An aspartate in a loop of the target, a DUF4406 domain-containing protein from Bacteroidota, forms a salt bridge with CDR-H3 of the starting antibody Fv. Every structure and every effect on binding described here is computed, and none is measured.

Target sequence: MKKCYIAGYIGDLPAEIYTANFEAAKQEVIALGFEPVSPLDLPHCHNRTWCDYMREDLIALLSCHSVYALRNWRKSPGATIEINLALSVGIHIIHQL

Starting Fv: VH: QVQLQESGPGLVKPSQTLSLTCTVSGYSITSELLWNWIRQHPGKGLEWIGYINSVGVTEYNPSLKSRVTISRDTSKNQFSLKLSSVTAADTAVYYCARLGGKHQYWGQGTLVTVSS VL: DVVMTQSPLSLPVTLGQPASISCRSSQSLSHGNVNNYLEWFQQRPGQSPRLLIYGVSYRASGVPDRFSGSGSGTDFTLKISRVEAEDVGVYYCYQTFTSPDTFGQGTKLEIK

Folding the sequences together gives this model.
């Protein structure tokens, strides 16, 4: 099954908000017939810098066939990097409604 | 404590460029947040102009996109607004704001009048 | 653009009484089971706006619990259970569902 990376905004949103957004995105990706890859599920342990998390997230993205861009993705510096990388390397971008 | 402060000319002539700067203290503009410009016309409501994020990506209100530029100077911890070809319709109080989350900060606002 | 329509535009209220402000969007702000793209701002006379409610129903830090938000789809409501003198000002709804972000026209709350 092809993997689809979920790119979206977390920022300083409360956990109840961003968790709901990413869980809905997982269900939408499953409904499209792909395996969802959420950065919230990745093992971000040991070193806790933004750069360390970003590198781990980019490795996961590069293992995916496509990226699912959430409607708020432009607000996220991390998602902006992910979408620009996807464009540069030919990973297909699927936009949330 | 986080503080945002607008600065720039209060009077601009028609057809010129409105230029404002927001100075941020107590917080780095390179954090993962959105740095916005919003304006409020006399006796009217609020209009979102656009934002710049922590890596320099911008998004603008389509109604203003052809005339607006938002930029940043990370060495001074500032972000700026330029609005070209102004008319009397651009007279407003301009706010800089950190939006996006349960903690939001607004500058006190600066009135810019476009008049001959 | 999503048009946000507030009602009423002027709201005179007696101190201690409840107040209710309606905000209607020109398209649904819900996506699947997610309903969190609506915020409320307060602008007291002579002051900058401040966040009251985010995610439809969550109070921002420092906002009294007499303020509550509700709604889904196209219809949203801000309620003040007991109006106090400090509540005078203009209230705006604001959507973050679709770019550009847009505000309602504002509701001016006054003490009569």
């Amino acid at each position: 099954m092809k993997k689809c990376y979920i790119a979206g905004y977390i920022g300083d949103l409360p956990a109840e908000i961003y968790t709901a957004n990413f869980e809905a995105a997982k269900q939408e990706v499953i409904a499209l017939g792909f395996e969802p890859v959420s950065p919230l599920d990745l093992p971000h342990c040991h070193n806790r810098t933004w750069c360390d998390y970003m590198r781990e997230d980019l490795i996961a993205l590069l293992s995916c066939h496509s990226v699912y861009a959430l409607r708020n993705w432009r607000k996220s510096p991390g998602a902006t990097i992910e979408i620009n990388l996807a464009l540069s390397v030919g990973i297909h971008i699927i936009h949330q409604l | 404590q986080v503080q945002l402060q607008e600065s720039g000319p209060g009077l601009v002539k028609p057809s010129q460029t409105l230029s404002l700067t927001c100075t941020v203290s107590g917080y780095s503009i390179t954090s993962e947040l959105l740095w916005n410009w919003i304006r409020q016309h006399p006796g009217k409501g609020l209009e979102w102009i656009g934002y710049i994020n922590s890596v320099g990506v911008t998004e603008y209100n389509p109604s203003l996109k052809s005339r607006v530029t938002i930029s940043r100077d990370t060495s001074k911890n500032q972000f700026s607004l330029k609005l070209s070809s102004v008319t009397a319709a651009d007279t407003a109080v301009y706010y800089c704001a950190r939006l996006g989350g349960k903690h939001q900060y607004w500058g006190q606002g600066t009135l810019v009048t476009v008049s001959s | 653009d999503v048009v946000m329509t507030q009602s009423p535009l002027s709201l005179p209220v007696t101190l201690g009484q409840p107040a209710s402000i309606s905000c209607r969007s020109s398209q649904s702000l819900s996506h699947g089971n997610v309903n969190n793209y609506l915020e409320w701002f307060q602008q007291r006379p002579g002051q900058s706006p401040r966040l009251l409610i985010y995610g439809v129903s969550y109070r921002a830090s420092g906002v009294p619990d007499r303020f509550s938000g509700s709604g889904s789809g196209t219809d949203f409501t801000l309620k003040i259970s007991r109006v106090e003198a400090e509540d005078v000002g203009v209230y705006y709804c604001y959507q973050t569902f679709t770019s550009p972000d847009t505000f309602g026209q504002g509701t001016k709350l006054e003490i009569k």

Numbering is sequential along each chain. H: and L: mark the antibody's heavy and light chains, and unprefixed residues belong to the target. The aspartate is Asp12, and its partner is H:Arg98. Each design is made from and compared with the parent, the best design so far.

The first design, L:Y37W + L:Y58Q, replaces a CDR-L1 tyrosine lying against Arg71 and a CDR-L2 tyrosine covering Glu16 and Ile17. Predicted affinity decreases sharply. No reliable binding mode emerges, so the loss cannot be traced to either position.

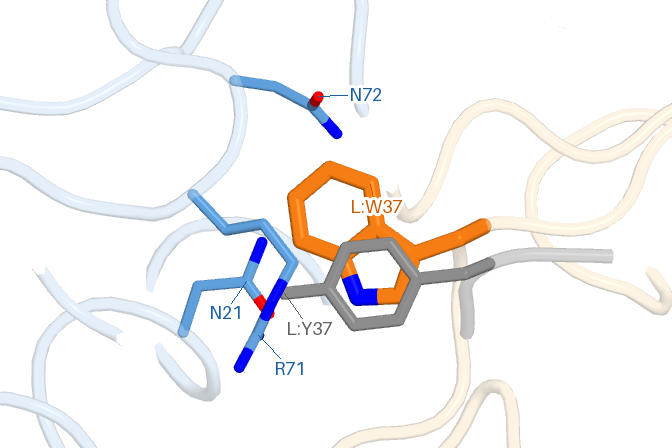
L:Y37W near Asn21, Arg71 and Asn72, with the old side chain gray, the new one orange and target residues blue. Dashes in these pictures mark polar contacts in a single prediction; only those that persist from model to model count as bonds in the text.

H:G100F adds a ring to CDR-H3 where glycine only grazes Tyr9 and Asp12. The mutation is expected to reduce affinity. The modelled complex is too uncertain to show why.

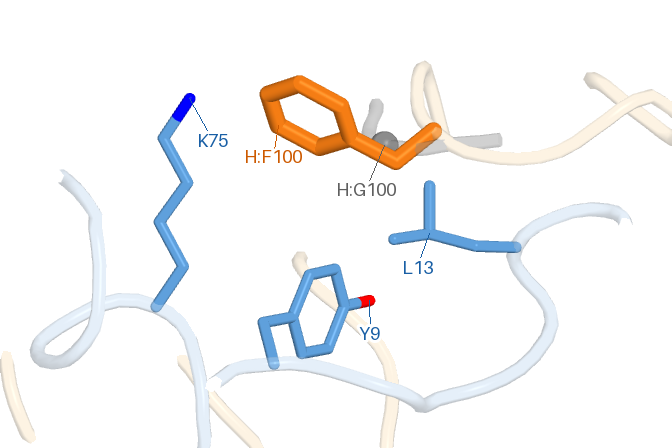
H:G100F with Tyr9, Leu13 and Lys75.

H:V55I + L:T96V + L:S99D alters a CDR-H2 valine touching Pro77, a CDR-L3 threonine at the edge of Lys75 and a serine with no consistent contact. Predicted affinity increases, and this becomes the parent. H:Ile55 reaches Thr80 as well as Pro77, L:Val96 makes no lasting contact, and L:Asp99 brushes Lys75. Added nonpolar contact and an acid near a lysine may both contribute.

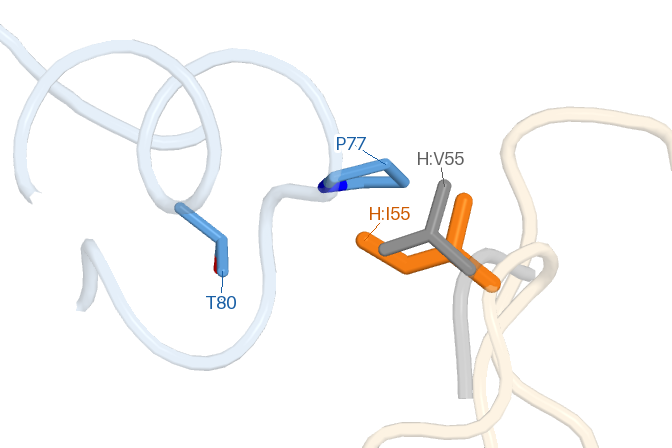
H:V55I with Pro77 and Thr80.

H:E32F + H:L33R + L:N36W + L:Y54I spans both chains. In CDR-H1, H:Glu32 touches Gly11 and Pro77 and hydrogen-bonds to Trp50, while H:Leu33 meets Asp12. L:Asn36 and the framework residue L:Tyr54 flank Ile17, bonding to Asn21 and Glu16 respectively. The set is predicted to be very harmful. It removes several hydrogen-bonding side chains, but without a dependable structure the cause stays open.

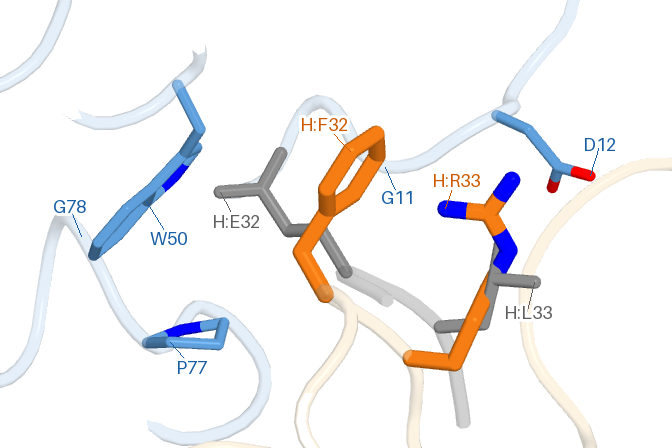
H:E32F + H:L33R with Gly11, Asp12, Trp50 and Pro77.

H:N53Y replaces a CDR-H2 asparagine that hydrogen-bonds to the Lys75 backbone. Predicted affinity decreases steeply, and the antibody cannot be placed with confidence. A tyrosine is plausibly too long to make the same close approach to the main chain.

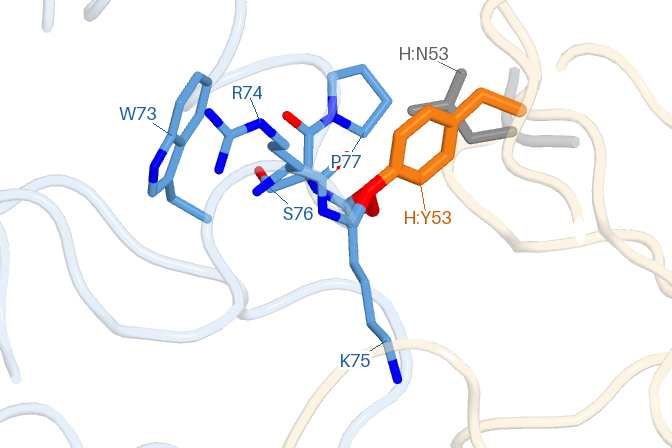
H:N53Y with Arg74, Lys75, Ser76 and Pro77.

L:Y54I, now alone, removes the tyrosine that contacts Pro14 and Ile17 and bonds to Glu16. It is expected to enhance affinity and is carried forward. The isoleucine keeps only Pro14, but H:Gly100 gains a backbone hydrogen bond to Tyr9, and H:Lys102 pairs its backbone with that of Asp12. The smaller side chain may let CDR-H3 settle closer, outweighing lost contacts from H:Glu32 to Pro77 and H:Asn53 to Lys75.

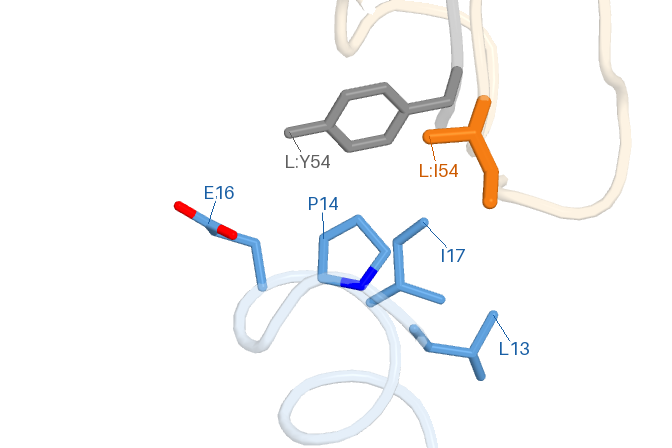
L:Y54I with Leu13, Pro14, Glu16 and Ile17.

H:S54M + H:I55W + L:N36L enlarges a serine skimming Pro77 and the isoleucine on Pro77 and Thr80. It also removes the amide that bonds to Asn21 and the Ile17 backbone. A large decrease in affinity is predicted, with no trustworthy pose. Crowding in CDR-H2 and the loss of those hydrogen bonds are both possible causes.

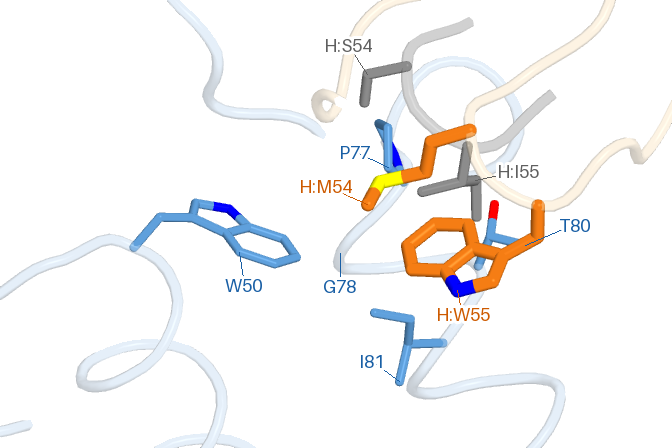
H:S54M + H:I55W with Trp50, Pro77, Thr80 and Ile81.

H:G101Q + L:Y37W + L:D99E changes a CDR-H3 glycine close to Asp12 and Leu13, the tyrosine on Arg71, and the aspartate bordering Asn72 and Lys75. The combination is expected to reduce affinity greatly. H:Gln101 touches Pro14 and bonds to Asp12 through the backbone, L:Trp37 trades Arg71 for Asn21 and Asn72, and L:Glu99 only nears Arg74. Hydrogen bonds from H:Gly100 to Tyr9 and H:His103 to Asp12 disappear, suggesting that CDR-H3 is displaced.

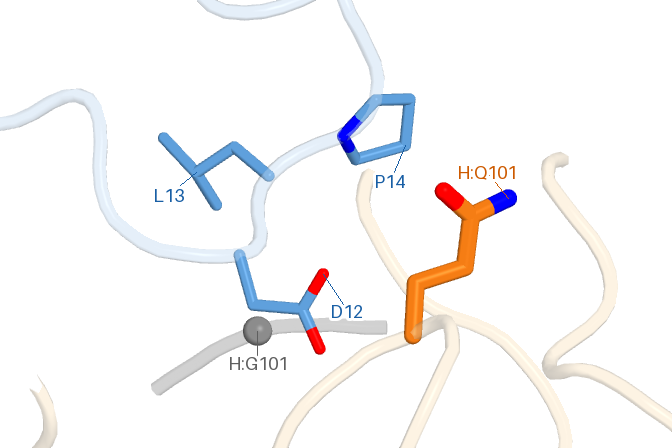
H:G101Q with Asp12, Leu13 and Pro14, the old binder superimposed on the new pose.

H:G100F returns in a parent whose glycine now bonds to Tyr9 through its backbone. This time predicted affinity increases, and the mutation is kept. The bond survives, the ring lies against Tyr9 and Lys75, and H:Glu59 meets Arg74. An aromatic face suits both a tyrosine and the aliphatic stem of a lysine. The mutations adopted since the earlier attempt may have positioned the loop to accept it.

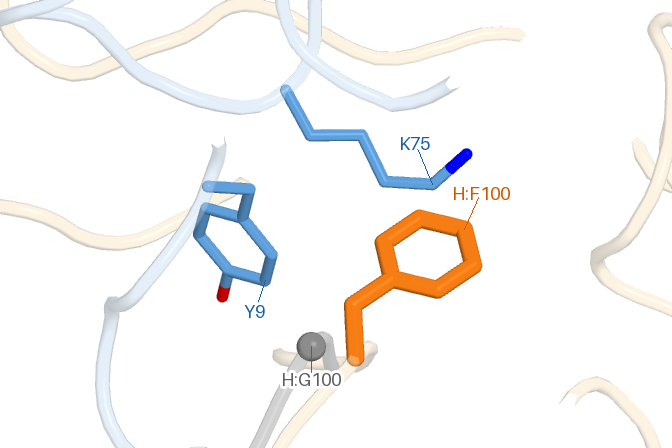
H:G100F with Tyr9 and Lys75.

L:H31F replaces a CDR-L1 histidine that hydrogen-bonds to Glu28, Gln96 and the Leu97 backbone. It is predicted to be strongly harmful. Phenylalanine touches the same residues but cannot make those bonds. H:Ile55 also loses Thr80 and L:Tyr37 loses Arg71, and new contacts with Lys75 and Asn21 apparently do not compensate.

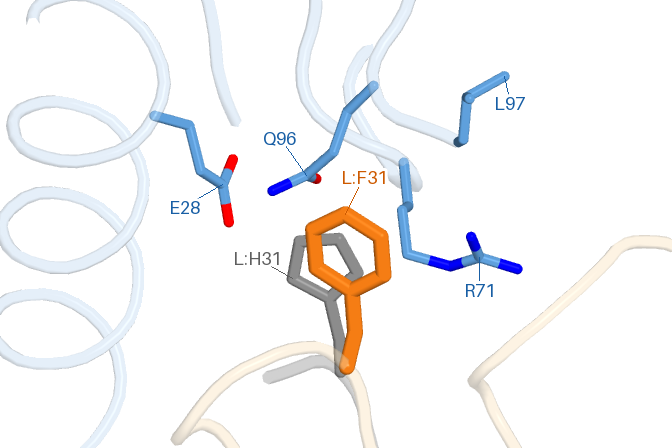
L:H31F with Glu28, Arg71, Gln96 and Leu97.

H:Y51W + L:H31F + L:T98N + L:P100L repeats that histidine replacement in new company. The CDR-H2 tyrosine contacts Lys75 and bonds to the Arg74 backbone; in CDR-L3, the threonine grazes Arg71 and the proline has no stable partner. Predicted affinity increases, giving a new parent. H:Trp51 spreads across Arg74 and Lys75, and H:Asn53 bonds to both backbones. L:Phe31 touches the same residues as it did alone, L:Asn98 lightly meets Asn72 and Lys75, and L:Leu100 has no regular contact. The gain probably depends on the accompanying mutations, although none is isolated.

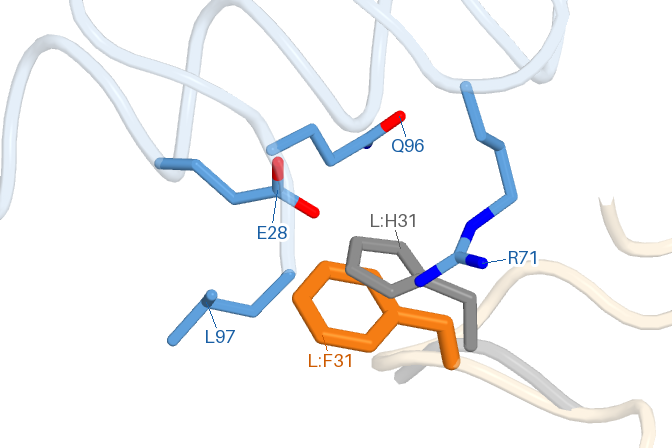
L:H31F with Glu28, Arg71, Gln96 and Leu97.

L:V34Y enlarges a CDR-L1 valine resting against Asn21. Predicted affinity decreases. The tyrosine lies over Ala20 and Ala24 instead, and CDR-H3 gains contact with Asp12. Leaving Asn21 may matter, but the contacts do not clearly explain the loss.

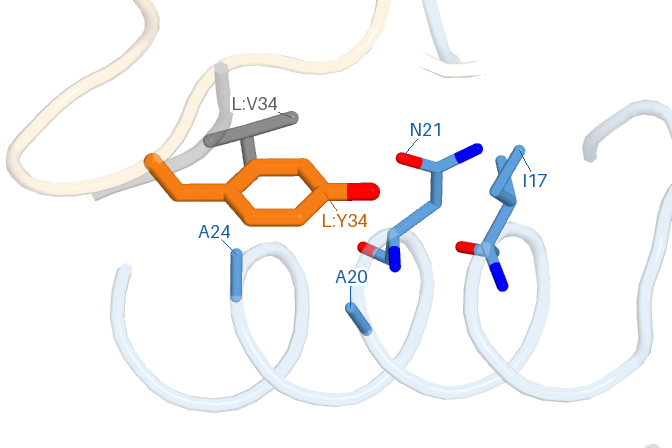
L:V34Y with Ile17, Ala20, Asn21 and Ala24.

L:F31Y adds a hydroxyl to the ring beside Glu28, Gln96 and Leu97. It is predicted to be harmless but no better, and the parent stands. The ring exchanges Glu28 for Arg71 without restoring the histidine's hydrogen bonds.

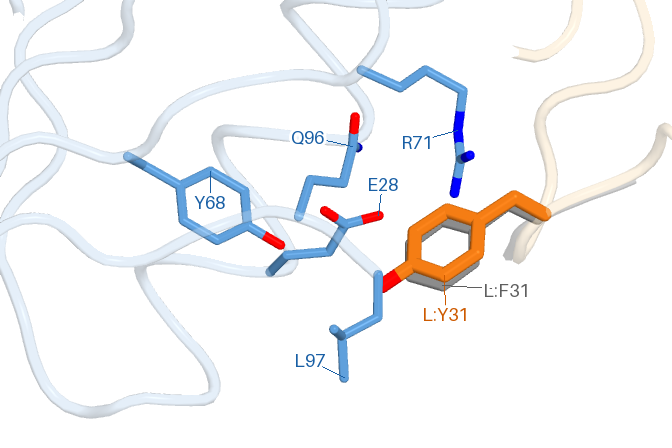
L:F31Y with Glu28, Arg71, Gln96 and Leu97.

L:N36Y replaces the asparagine that touches Ile17 and bonds to Asn21. This is expected to reduce affinity. Tyrosine covers Ile17 and Ala20 but loses the bond, so a compact amide seems to suit this helix better. The earlier designs carrying tryptophan or leucine here are consistent with that reading.

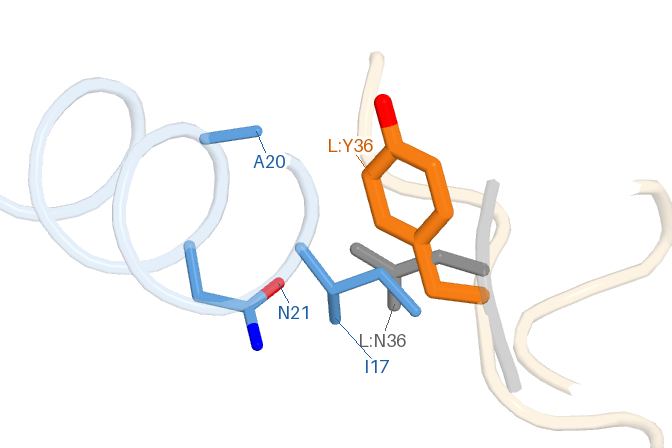
L:N36Y with Ile17, Ala20 and Asn21.

H:L33A + L:F97M trims the leucine against Asp12 and replaces a CDR-L3 phenylalanine that lies along Arg71 and bonds to it through the backbone. The pair is predicted to be helpful and is retained. H:Ala33 has no persistent contact, the L:Met97 backbone bonds to Asn72, and H:Lys102 engages Asp12 more fully. H:Glu32 gains Gly11 but loses Tyr9 and Trp50. Less bulk may let the loops reseat, though neither mutation is tested alone.

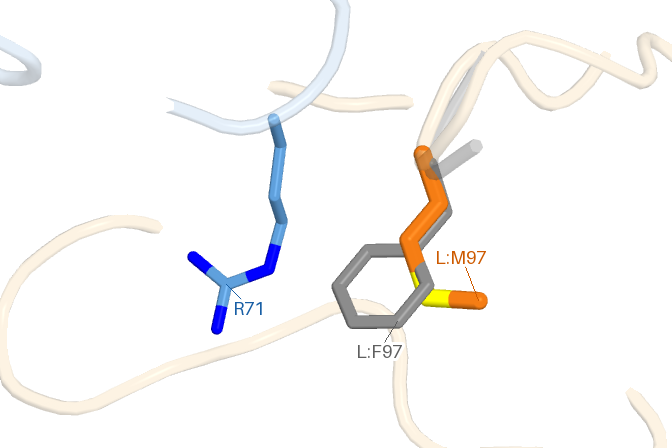
L:F97M with Arg71.

H:V57F enlarges a CDR-H2 valine on the fringe of Arg74 and Thr80. Predicted affinity is essentially unchanged, and the mutation is not adopted. The ring meets Thr80 while H:Asn53 loses its bond to the Lys75 backbone, perhaps an even exchange.

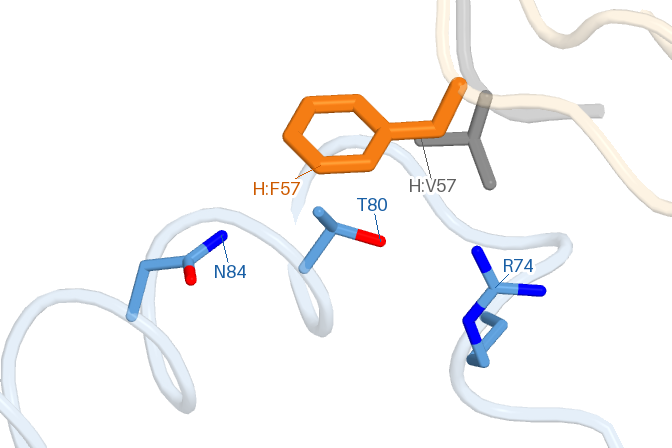
H:V57F with Arg74, Thr80 and Asn84.

The best design is therefore the one that introduces H:L33A + L:F97M. It also carries H:Y51W + H:V55I + H:G100F and L:H31F + L:Y54I + L:T96V + L:T98N + L:S99D + L:P100L. Its predicted affinity is far above that of the starting Fv, and its interface is modelled with confidence.

Final Fv: VH: QVQLQESGPGLVKPSQTLSLTCTVSGYSITSEALWNWIRQHPGKGLEWIGWINSIGVTEYNPSLKSRVTISRDTSKNQFSLKLSSVTAADTAVYYCARLFGKHQYWGQGTLVTVSS VL: DVVMTQSPLSLPVTLGQPASISCRSSQSLSFGNVNNYLEWFQQRPGQSPRLLIIGVSYRASGVPDRFSGSGSGTDFTLKISRVEAEDVGVYYCYQVMNDLDTFGQGTKLEIK

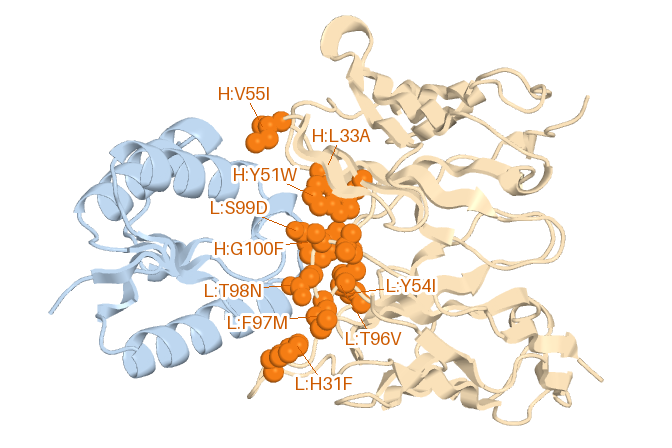
The final complex, with the target pale blue, the antibody pale orange and side chains that differ from the start as orange spheres.

The predictions favor a binder that holds both the Asp12 loop and the basic Arg74–Lys75 segment. Asp12 takes a salt bridge from H:Arg98 and hydrogen bonds from H:Lys102 and H:His103. The basic pair suits aromatic rings alongside (H:Trp51, H:Phe100), acids at the charged tips (H:Glu59, L:Asp99, L:Asp101) and a short amide at the backbone (H:Asn53). Isoleucines fit the proline patches, H:Ile55 at Pro77 and Thr80 and L:Ile54 at Pro14 and Ile17. L:Asn36 supplies a polar partner for Asn21, and L:Tyr37 and L:Phe31 lie against Arg71.

The predictions disfavor tyrosine in place of H:Asn53, L:Val34 or L:Asn36, and both designs with tryptophan at L:37 fare poorly, though neither isolates it. Phenylalanine at H:100 or L:31 is favored only in some backgrounds, so each needs to be judged together with the rest of the interface.